# Two helices on a sigma factor: reading a SigW binder one substitution at a time

The target is SigW, an ECF sigma factor from Planctomycetota, a protein that helps RNA polymerase recognise promoters. The binder is an 86-residue minibinder.

Target sequence: MTQVSEREIISQIKKGNQAALGSLLKSQQTRLFNVCLRMVGNRDDAAEVTQETFLKVIANISKYRGDAKLTTWMTRIAINQSISFLRKRKYRLVVSLDEPRGTSGGGSGYDDQATALRAQIADDREPGPELSVEKKEMLGKLQEAMGDLEEEFRAILILRDIEQMEYKQIADVLHLPQGTVKSRLFRARLALREAMQKRCSDEKSDRGAMSGAAGQGEVQHD

Starting binder sequence: SESKKRIKRIKEDAKDLAESLSGKSAEEQAEALEEWISKLAKMIKKYLKSDDDEDDEDDEEDLALFIFALVMMMAAVEALERIAAQ

This is the structural model for those sequences.
């Protein structure tokens, strides 16, 4: 049923129906933006990569042959664009630094700064609905832990655990032997757990800084 | 296995929660989601603090459960934020 609808949409796009193309891109915009955001770690970079992804979809949709679902094909483009972006960003950081600091996925620091600024403004004006501070911190630590991972581990986690892509399709997207997907996924999941364990071990220091220890928002755990 | 059974129960509980929300006010929906998020967060913290045998086959299933709980909590928080924005 969905596959029949997908073939009709693609047929209209190949005939030059730009409204059909626009509807397809609109229907996928939020999902693909979130894929890119989880890969690159901040909204400005994610918006850039998402736009590049759409340009690649537009340029290559006539070559789409239906070997995979259309959404899988578009997700492959988004992941490839995200990895390319990350590698360019990593190269500039390594080449331009006076001192390597081991920063990876600078989006974690960006999220913390944005969160602190918004909390300051909101506290003056609005008693808004509150997700507990503890739960917001857990989500922030997940984002930071994802940023600690190699991009290949990050990608396979997103593809399997968030996008629920089948192993065969993941192998195609990541150019892996199909028998390698399970072992790579296990290692990626272990790396995420370890990164989460490290950041949640620091939870008491973060809470102490927020709840009355000296120095708010500048916790240096050691 | 125990972790696969827990994943199945979490899936069923999430489906039951989603069905129950359609008859509730926005305030009641938010409260139900907050309780669900708290349950998932406790499970996540328990797995993060456990001293597991690193080479055990059960570690694969425990990791799968841990990752699934994280993803479910993320989805539930997103749903709560949508309700709060209304």
């Amino acid at each position: 049923m969905t596959q029949v609808s997908e073939r009709e949409i693609i047929s209209q796009i190949k005939k030059g129906n730009q409204a059909a193309l626009g509807s397809l891109l609109k229907s996928q915009q939020t999902r693909l933006f979130n894929v890119c955001l989880r890969m690159v770690g901040n909204r400005d970079d994610a918006a850039e990569v998402t736009q590049e992804t759409f340009l690649k979809v537009i340029a290559n949709i006539s070559k789409y042959r239906g070997d995979a679902k259309l959404t899988t094909w578009m997700t492959r483009i988004a992941i490839n664009q995200s990895i390319s972006f990350l590698r360019k960003r990593k190269y500039r950081l390594v080449v331009s630094l006076d001192e390597p600091r081991g920063t990876s996925g600078g989006g974690s620091g960006y999220d913390d700064q944005a969160t602190a600024l918004r909390a300051q403004i909101a506290d003056d004006r609005e008693p808004g609905p509150e997700l507990s501070v503890e739960k917001k911190e857990m989500l922030g630590k997940l984002q930071e832990a994802m940023g600690d991972l190699e991009e290949e581990f990050r990608a396979i986690l997103i593809l399997r655990d968030i996008e629920q892509m089948e192993y065969k399709q993941i192998a195609d997207v990541l150019h892996l032997p199909q028998g390698t997907v399970k072992s790579r996924l296990f290692r990626a999941r272990l790396a995420l757990r370890e990164a989460m364990q490290k950041r949640c071990s620091d939870e008491k220091s973060d809470r102490g800084a927020m709840s009355g220890a000296a120095g708010q928002g500048e916790v240096q755990h050691d | 296995s125990e972790s696969k059974k827990r994943i199945k129960r979490i899936k069923e509980d999430a489906k039951d929660l989603a069905e129950s929300l359609s008859g509730k006010s926005a305030e009641e929906q938010a409260e139900a989601l907050e309780e669900w998020i708290s349950k998932l967060a406790k499970m996540i913290k328990k797995y993060l603090k456990s001293d597991d045998d690193e080479d055990d086959e059960d570690d694969e299933e425990d990791l799968a459960l841990f990752i699934f709980a994280l993803v479910m909590m993320m989805a539930a928080v997103e749903a709560l934020e949508r309700i709060a924005a209304q």

Every structure and every binding outcome here is computed; nothing has been measured in a laboratory.

## The site and the starting interface

The target's site is built mostly from helices. Nonpolar residues (M138, L139, L142, I162, F186, L190, L192, M196) run through it, with charged ones (R38, E134, K135, D161, R189, R193) among them. The binder meets it with two helices. On helix 2, I37 and I44 rest against K135 and M138, K45 forms a salt bridge with E134, and L48 reaches M196, Q197 and C200. On helix 3, L63, F66, I67, L70, M73, M74 and V77 form a mostly nonpolar strip, and E78 pairs with R38. Each variant below is built on the running best, which at first is this starting design.

## Helix 3: the nonpolar strip and its far end

Q: What does combining L63→M, L70→Y and L80→Y do to binding?

A: It is predicted to weaken binding greatly, so the starting design remains the running best. In that design, L63 nestles among the target's F186, R189, L190 and R193, L70 covers L142, and L80 only grazes L131. The variant's model is too uncertain to give new contacts. One possible reason is that the larger tyrosines crowd the strip, but the three substitutions can't be separated.

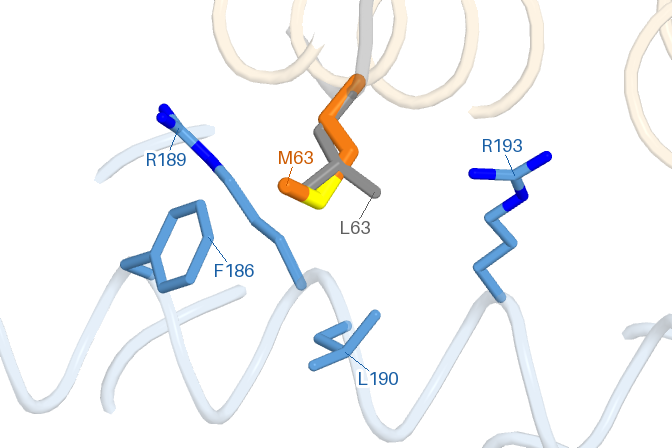
Close-up of L63→M with the target's F186, R189, L190 and R193; the old side chain is gray, the new one orange and the target's residues blue. These views use one predicted model apiece and draw its polar contacts as dashes; only those that persist from model to model count as bonds in the text.

Q: What happens to affinity for the target when A84→M is introduced into the binder?

A: Affinity is predicted to fall, and the running best is unchanged. A84 sits near the end of helix 3, lightly touching the target's P129. The longer, nonpolar M84 finds no lasting contact with the target. That shows no gain from the added bulk, but doesn't fully explain the loss.

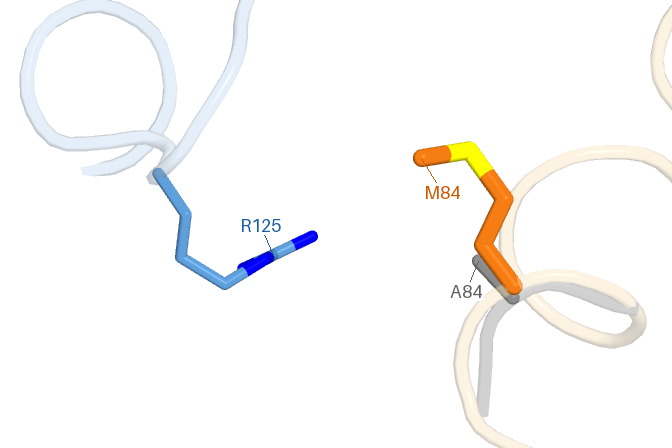
Close-up of A84→M with the target's R125, the old binder laid onto the new pose.

Q: What verdict would you give I67→R, M74→L and V77→M together for binding the target?

A: Strongly unfavourable; predicted binding drops a long way, and the starting design stays in place. I67 lies against the target's D161, R189 and L192, M74 against R38 and I162, and V77 against L139. No trustworthy contacts can be read for the replacements. R67 brings a positive charge close to R189, which may contribute, though the variant doesn't isolate it.

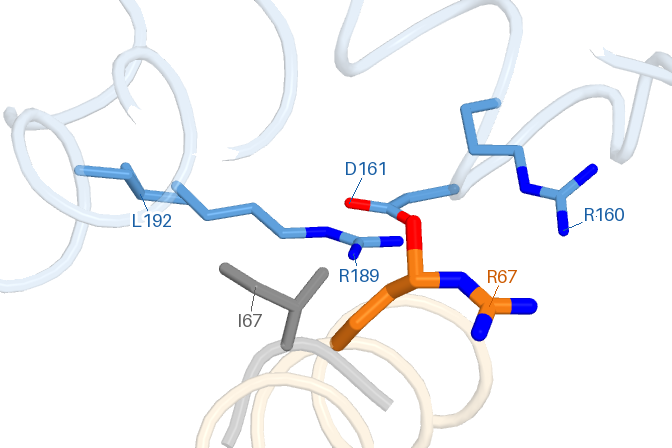
Close-up of I67→R with the target's R160, D161, R189 and L192.

Q: If you tried L63→A, F66→Y and M73→E in the binder, what outcome for binding would you anticipate?

A: A steep decline, according to the predictions; the running best is still the starting design. Before the change, L63 fills the space around F186, R189, L190 and R193, F66 covers R193 and M196, and M73 meets M138. The new interface can't be modelled reliably. Shrinking one nonpolar side chain and charging another probably costs nonpolar contact, but the share due to each is unknown.

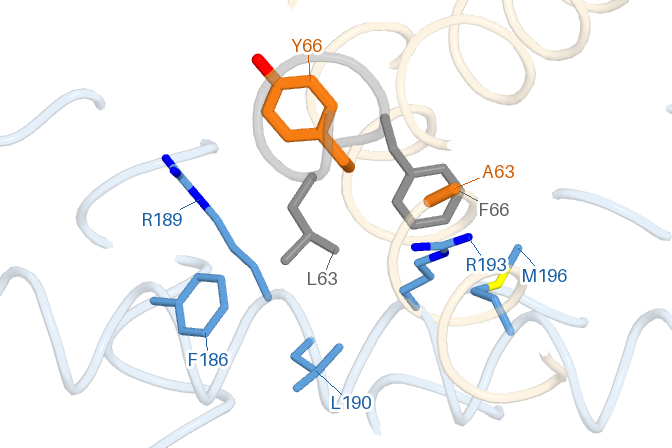
Close-up of L63→A and F66→Y with the target's F186, R189, L190, R193 and M196, the variant laid onto the earlier design's pose.

## Helix 2 joins in: E34, K45 and the turn at S50

Q: Does the variant with E34→L, F66→V and A84→G outperform the running best at binding?

A: No, it is predicted to underperform by a wide margin, and it isn't carried forward. E34, on helix 2, lies loosely beside the target's E130 and K135, F66 rests on R193 and M196, and A84 brushes P129. The variant's contacts can't be placed with confidence. V66 is smaller than phenylalanine and lacks its ring, a plausible source of loss, but not one this variant can prove.

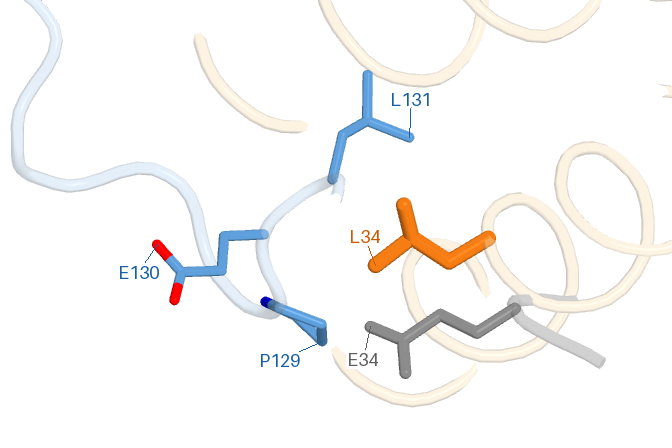
Close-up of E34→L with the target's P129, E130 and L131.

Q: Is the variant combining E34→S, K45→L, S50→P and I67→T worth pursuing for binding?

A: No, it is expected to bind much worse, so the starting design holds its place. K45 begins with a salt bridge to the target's E134 and contact with M138. I67 sits on D161, R189 and L192, while E34 and S50 make only slight contact. The new arrangement is unclear. L45 can't keep the salt bridge, which may be part of the cost, alongside three other changes.

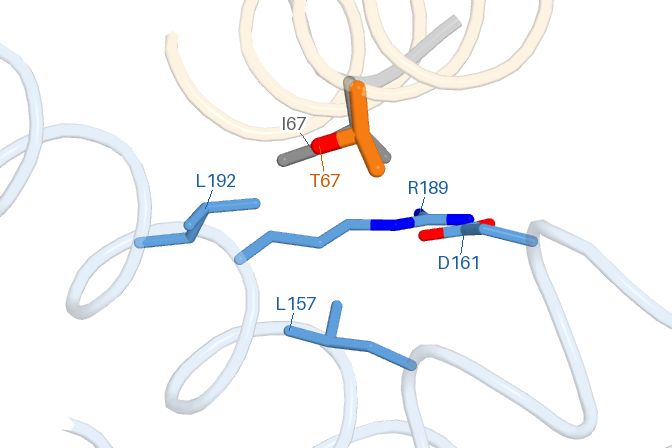
Close-up of I67→T with the target's L157, D161, R189 and L192.

## Position 67 and the helix 3 neighbourhood

Q: What does I67→M do to binding?

A: It is predicted to strengthen binding, and this variant becomes the running best. M67 meets the same target residues as isoleucine did: D161, R189 and L192. The pose shifts, though. E60 gains a salt bridge with K182 and L70 reaches M196, while F66 loses M196. Methionine's flexible, nonpolar chain may suit this spot, and here the substitution stands alone.

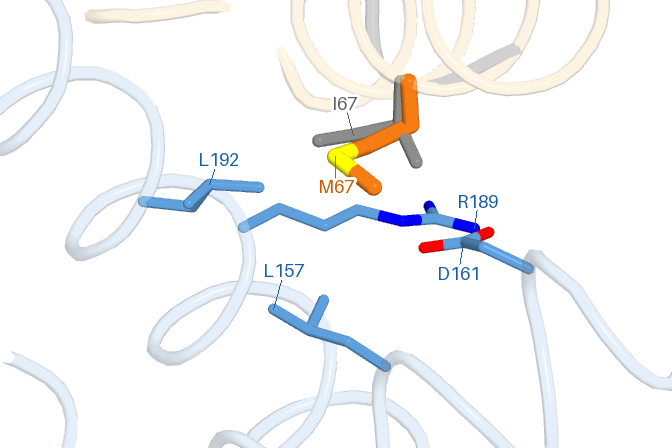
Close-up of I67→M with the target's L157, D161, R189 and L192.

Q: What happens to affinity for the target when Y47→L, K49→G, L63→Q and E81→T are introduced into the binder?

A: Affinity is predicted to fall sharply, and the I67→M design remains the running best. Q63 still touches F186, R189 and L190 but loses R193. L47 makes a backbone hydrogen bond to R193, where Y47 had only light contact. K49 has no steady contact before or after, and position 81 moves from grazing K136 to grazing P127. Elsewhere, E34 gains a salt bridge with K135, F66 regains M196 and V77 reaches L131. A polar glutamine among nonpolar neighbours is one likely cost, but the contacts gained leave the size of the drop largely unexplained.

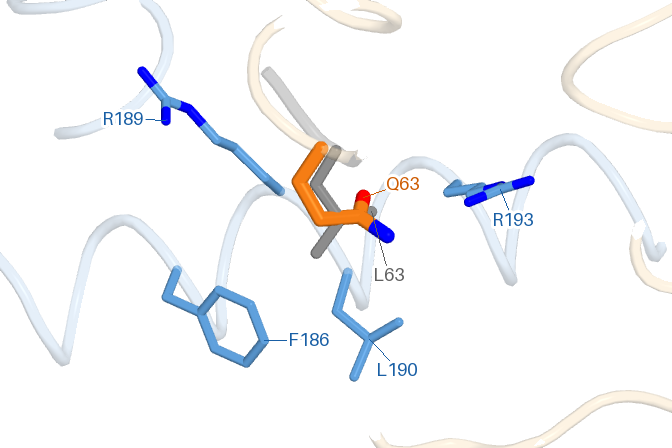
Close-up of L63→Q with the target's F186, R189, L190 and R193.

## Two single positions: I37 and F66

Q: What verdict would you give I37→F for binding the target?

A: Strongly unfavourable; predicted binding goes down by a large amount, and the running best stays put. I37 sits on helix 2 against the target's K135. With phenylalanine there, the model no longer gives a dependable interface. The bulkier ring may not fit, and since nothing else changed, the loss belongs to this substitution.

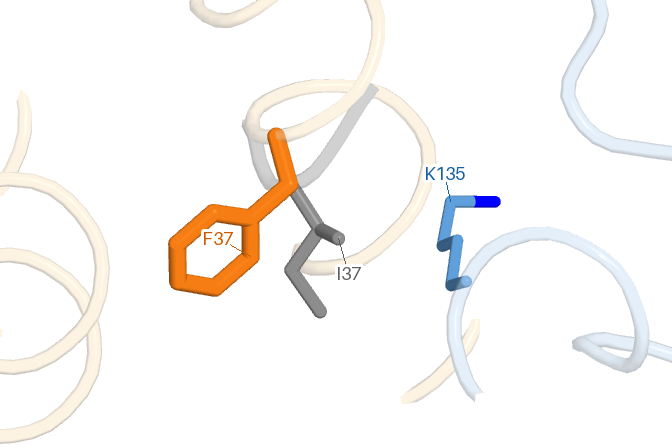
Close-up of I37→F with the target's K135, the variant laid onto the earlier design's pose.

Q: If you tried F66→M in the binder, what outcome for binding would you anticipate?

A: A large decline, the predictions say, leaving the I67→M design as the running best. F66 lies on helix 3 against the target's R193. M66 is also nonpolar, yet its contacts can't be modelled with any certainty. Loss of the aromatic ring is the likeliest reason, as an aromatic face often pairs well with arginine.

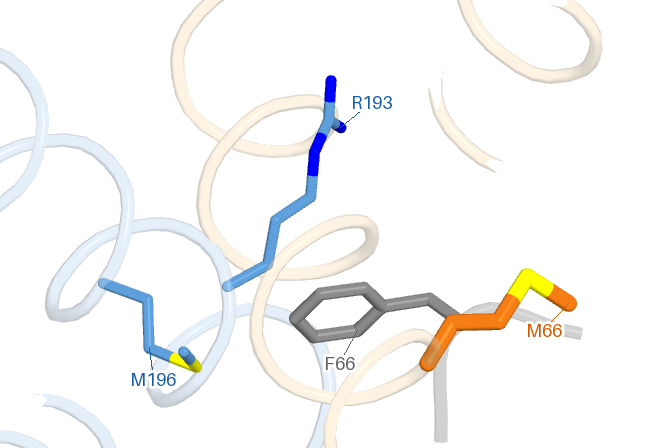
Close-up of F66→M with the target's R193 and M196, the variant laid onto the earlier design's pose.

## Around M138, F186 and D161

Q: Does the variant with A41→I, D59→L and V71→S outperform the running best at binding?

A: Yes, it is predicted to outperform it, and it becomes the new running best. I41 now covers the target's E134, K135 and M138, where alanine only brushed M138. L59 settles on F186, which D59 barely met. S71 exchanges valine's contact with D161 for a side-chain hydrogen bond to that residue's backbone. The pose shifts too, with F66 regaining M196 and M67 adding L157. Extra nonpolar surface from I41 and L59 probably helps, though the credit can't be divided.

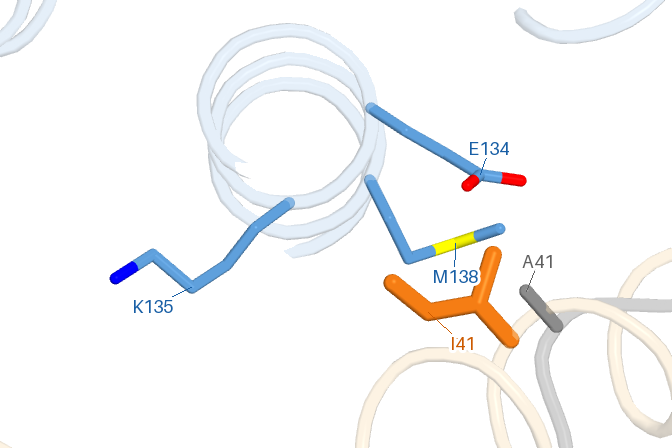
Close-up of A41→I with the target's E134, K135 and M138.

Q: Is the variant combining L48→F, D52→N, F66→Y and E81→A worth pursuing for binding?

A: No, it is predicted to bind worse, and the running best is kept. F48 still reaches M196, Q197 and C200 and adds M138, but the backbone hydrogen bond from position 48 to Q197 disappears. Y66 keeps R193 and loses M196. Position 52 has no steady contact either way, and A81 only skims G128. The pose moves, costing E60 its salt bridge with K182 and L70 its contact with M196. These losses together plausibly outweigh the gain.

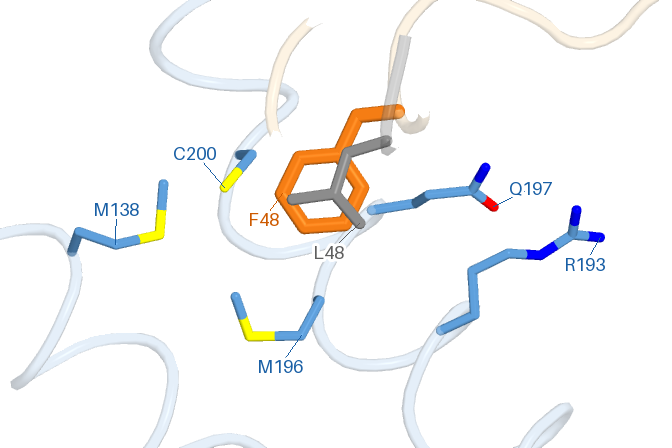
Close-up of L48→F with the target's M138, R193, M196, Q197 and C200.

Q: What does combining E54→F, F66→L, L70→K and L80→A do to binding?

A: It is predicted to weaken binding severely, so this variant is dropped. E54 starts with a salt bridge to the target's R193, F66 sits on R193 and M196, and L70 covers L142 and M196; L80 has no steady contact. The altered interface can't be read reliably. K70 would put a charge against nonpolar residues, a probable penalty, but E54 and F66 also give up useful chemistry.

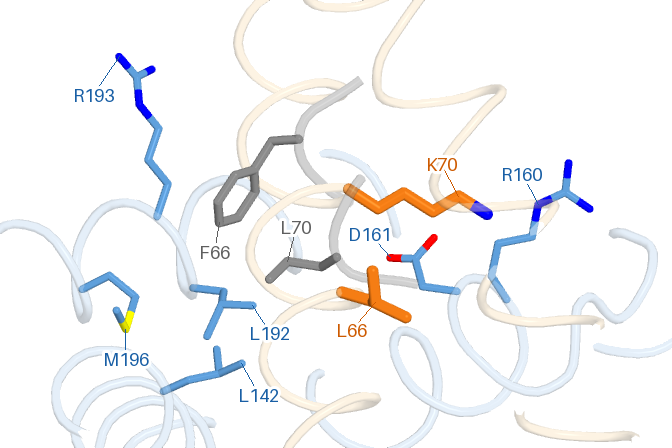
Close-up of L70→K and F66→L with the target's L142, R160, D161, L192, R193 and M196.

## The R38 and I162 side

Q: What happens to affinity for the target when K45→Y, M74→L, A75→H and R82→E are introduced into the binder?

A: Affinity is predicted to rise, and this variant becomes the running best. Y45 gives up the salt bridge with E134 but keeps M138 and adds C200. L74 holds the same neighbours as methionine did: R38, L142 and I162. H75, where alanine had no steady contact, touches I162 and makes a side-chain hydrogen bond to its backbone. E82 only grazes T30. Elsewhere, E34 forms a salt bridge with K135 and S38 a hydrogen bond to E134. The new polar contacts may explain the gain, but no single substitution can claim it.

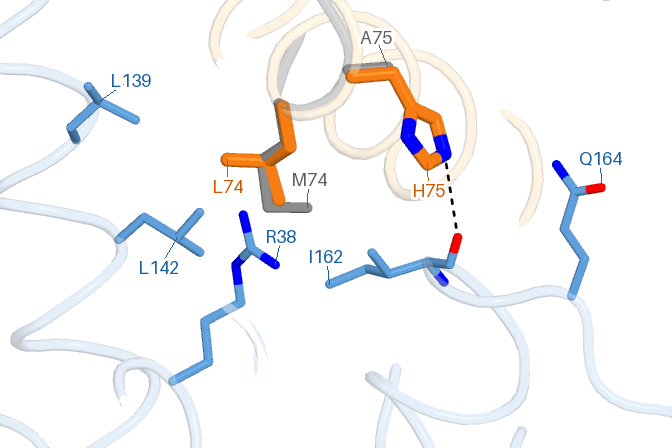
Close-up of M74→L and A75→H with the target's R38, L139, L142, I162 and Q164.

Q: What verdict would you give S50→A, E78→Q and L80→F together for binding the target?

A: Neutral; predicted binding is about flat, and the running best is retained. E78 begins with a hydrogen bond to N34 and a salt bridge to R38; Q78 has neither and rests on R31. F80 gains P129, E130 and L131, while position 50 has no steady contact throughout. On helix 2, E34 adds a hydrogen bond to the backbone of S132, L48 adds C200, S38 switches its hydrogen bond from E134 to K135, and I41 loses E134. Gains and losses may roughly cancel.

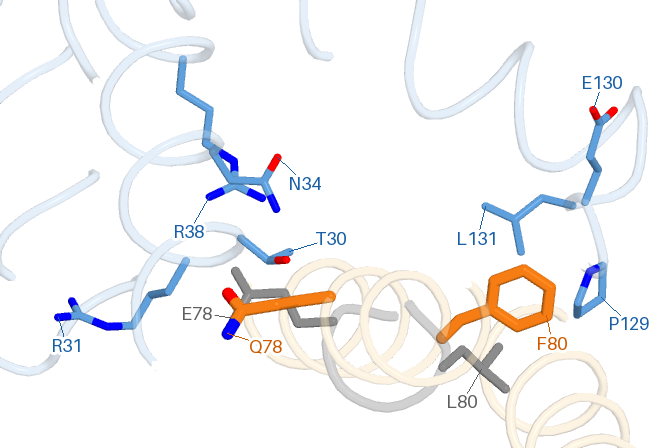
Close-up of E78→Q and L80→F with the target's T30, R31, N34, R38, P129, E130 and L131.

## The K135 edge and the start of helix 3

Q: If you tried I7→K, E34→D, K39→Y and F66→M in the binder, what outcome for binding would you anticipate?

A: A pronounced decline, by prediction, and the running best doesn't change. E34 holds a salt bridge with the target's K135, and F66 covers L192, R193 and M196; I7 and K39 have no steady contact. The variant's own contacts can't be settled. F66→M was also predicted to be costly alone, on an earlier design, so it is a reasonable suspect here, though not a proven one.

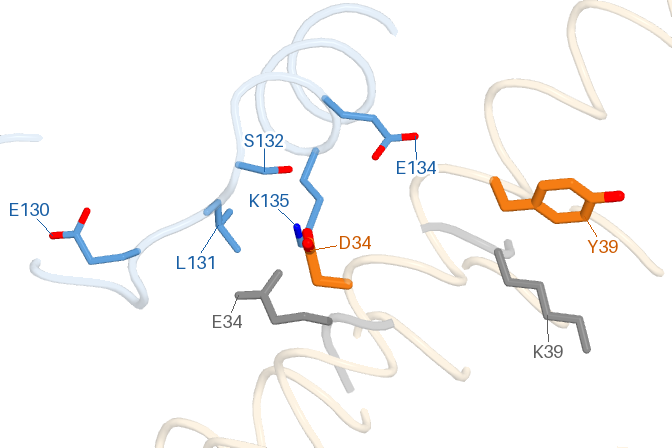
Close-up of E34→D and K39→Y with the target's E130, L131, S132, E134 and K135.

Q: Does the variant with E34→Q, L59→Q, E60→D and A64→V outperform the running best at binding?

A: No, it is predicted to underperform, and it is set aside. Q34 still touches K135 and makes a side-chain hydrogen bond to the backbone of E130, but the salt bridge is gone. Q59 leaves F186 and only grazes R193. D60 stays on F186, V64 touches R189 as lightly as alanine did, and S38 switches its hydrogen bond from E134 to K135. Losing a charge pair and a nonpolar contact is a plausible cause, with the split unknown.

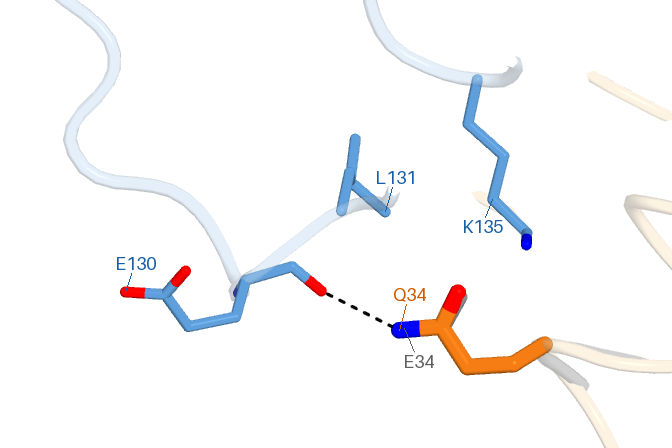
Close-up of E34→Q with the target's E130, L131 and K135.

## The final design

The overall best is the variant that introduced K45→Y, M74→L, A75→H and R82→E, which also carries I67→M, A41→I, D59→L and V71→S. It is predicted to bind far better than the starting design.

Final binder sequence: SESKKRIKRIKEDAKDLAESLSGKSAEEQAEALEEWISKLIKMIYKYLKSDDDEDDEDLEEDLALFMFALSMMLHAVEALEEIAAQ

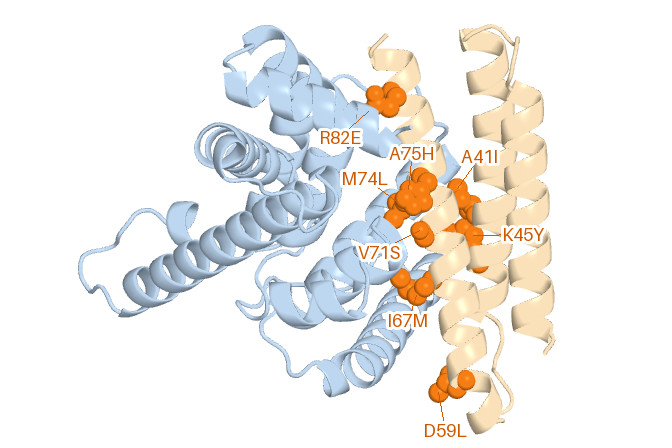
The whole final complex, target pale blue and binder pale orange, with the side chains that differ from the start as orange spheres.

## What this target wants from a binder

The predictions favor a nonpolar strip on helix 3 with carefully matched side chains. Position 66 is the clearest case: phenylalanine sits by R193 and M196, methionine alone is costly, and every variant replacing this residue does worse. Position 67 favors methionine over isoleucine, while arginine and threonine appear only in losing combinations. Leucine looks best kept at 63 and 70, since each variant changing either one loses, though always alongside other changes. Leucine at 59 and at 74 also belongs to the final design, facing F186 and the R38, L142 and I162 pocket.

Helix 2 needs isoleucine at 37, where phenylalanine alone is predicted to be harmful. Isoleucine at 41 and tyrosine at 45 extend cover over M138, each within a successful combination. A glutamate at 34 suits K135, and none of its replacements appears in a winning variant, but none was tried alone.

Polar side chains seem useful where they meet the target's backbone, as S71 does at D161 and H75 at I162. The things to avoid are charge or lost bulk within the nonpolar strip, extra bulk at 37, and methionine at 84. Around 78 and 80 the evidence is looser: one combined change there left predicted binding about level.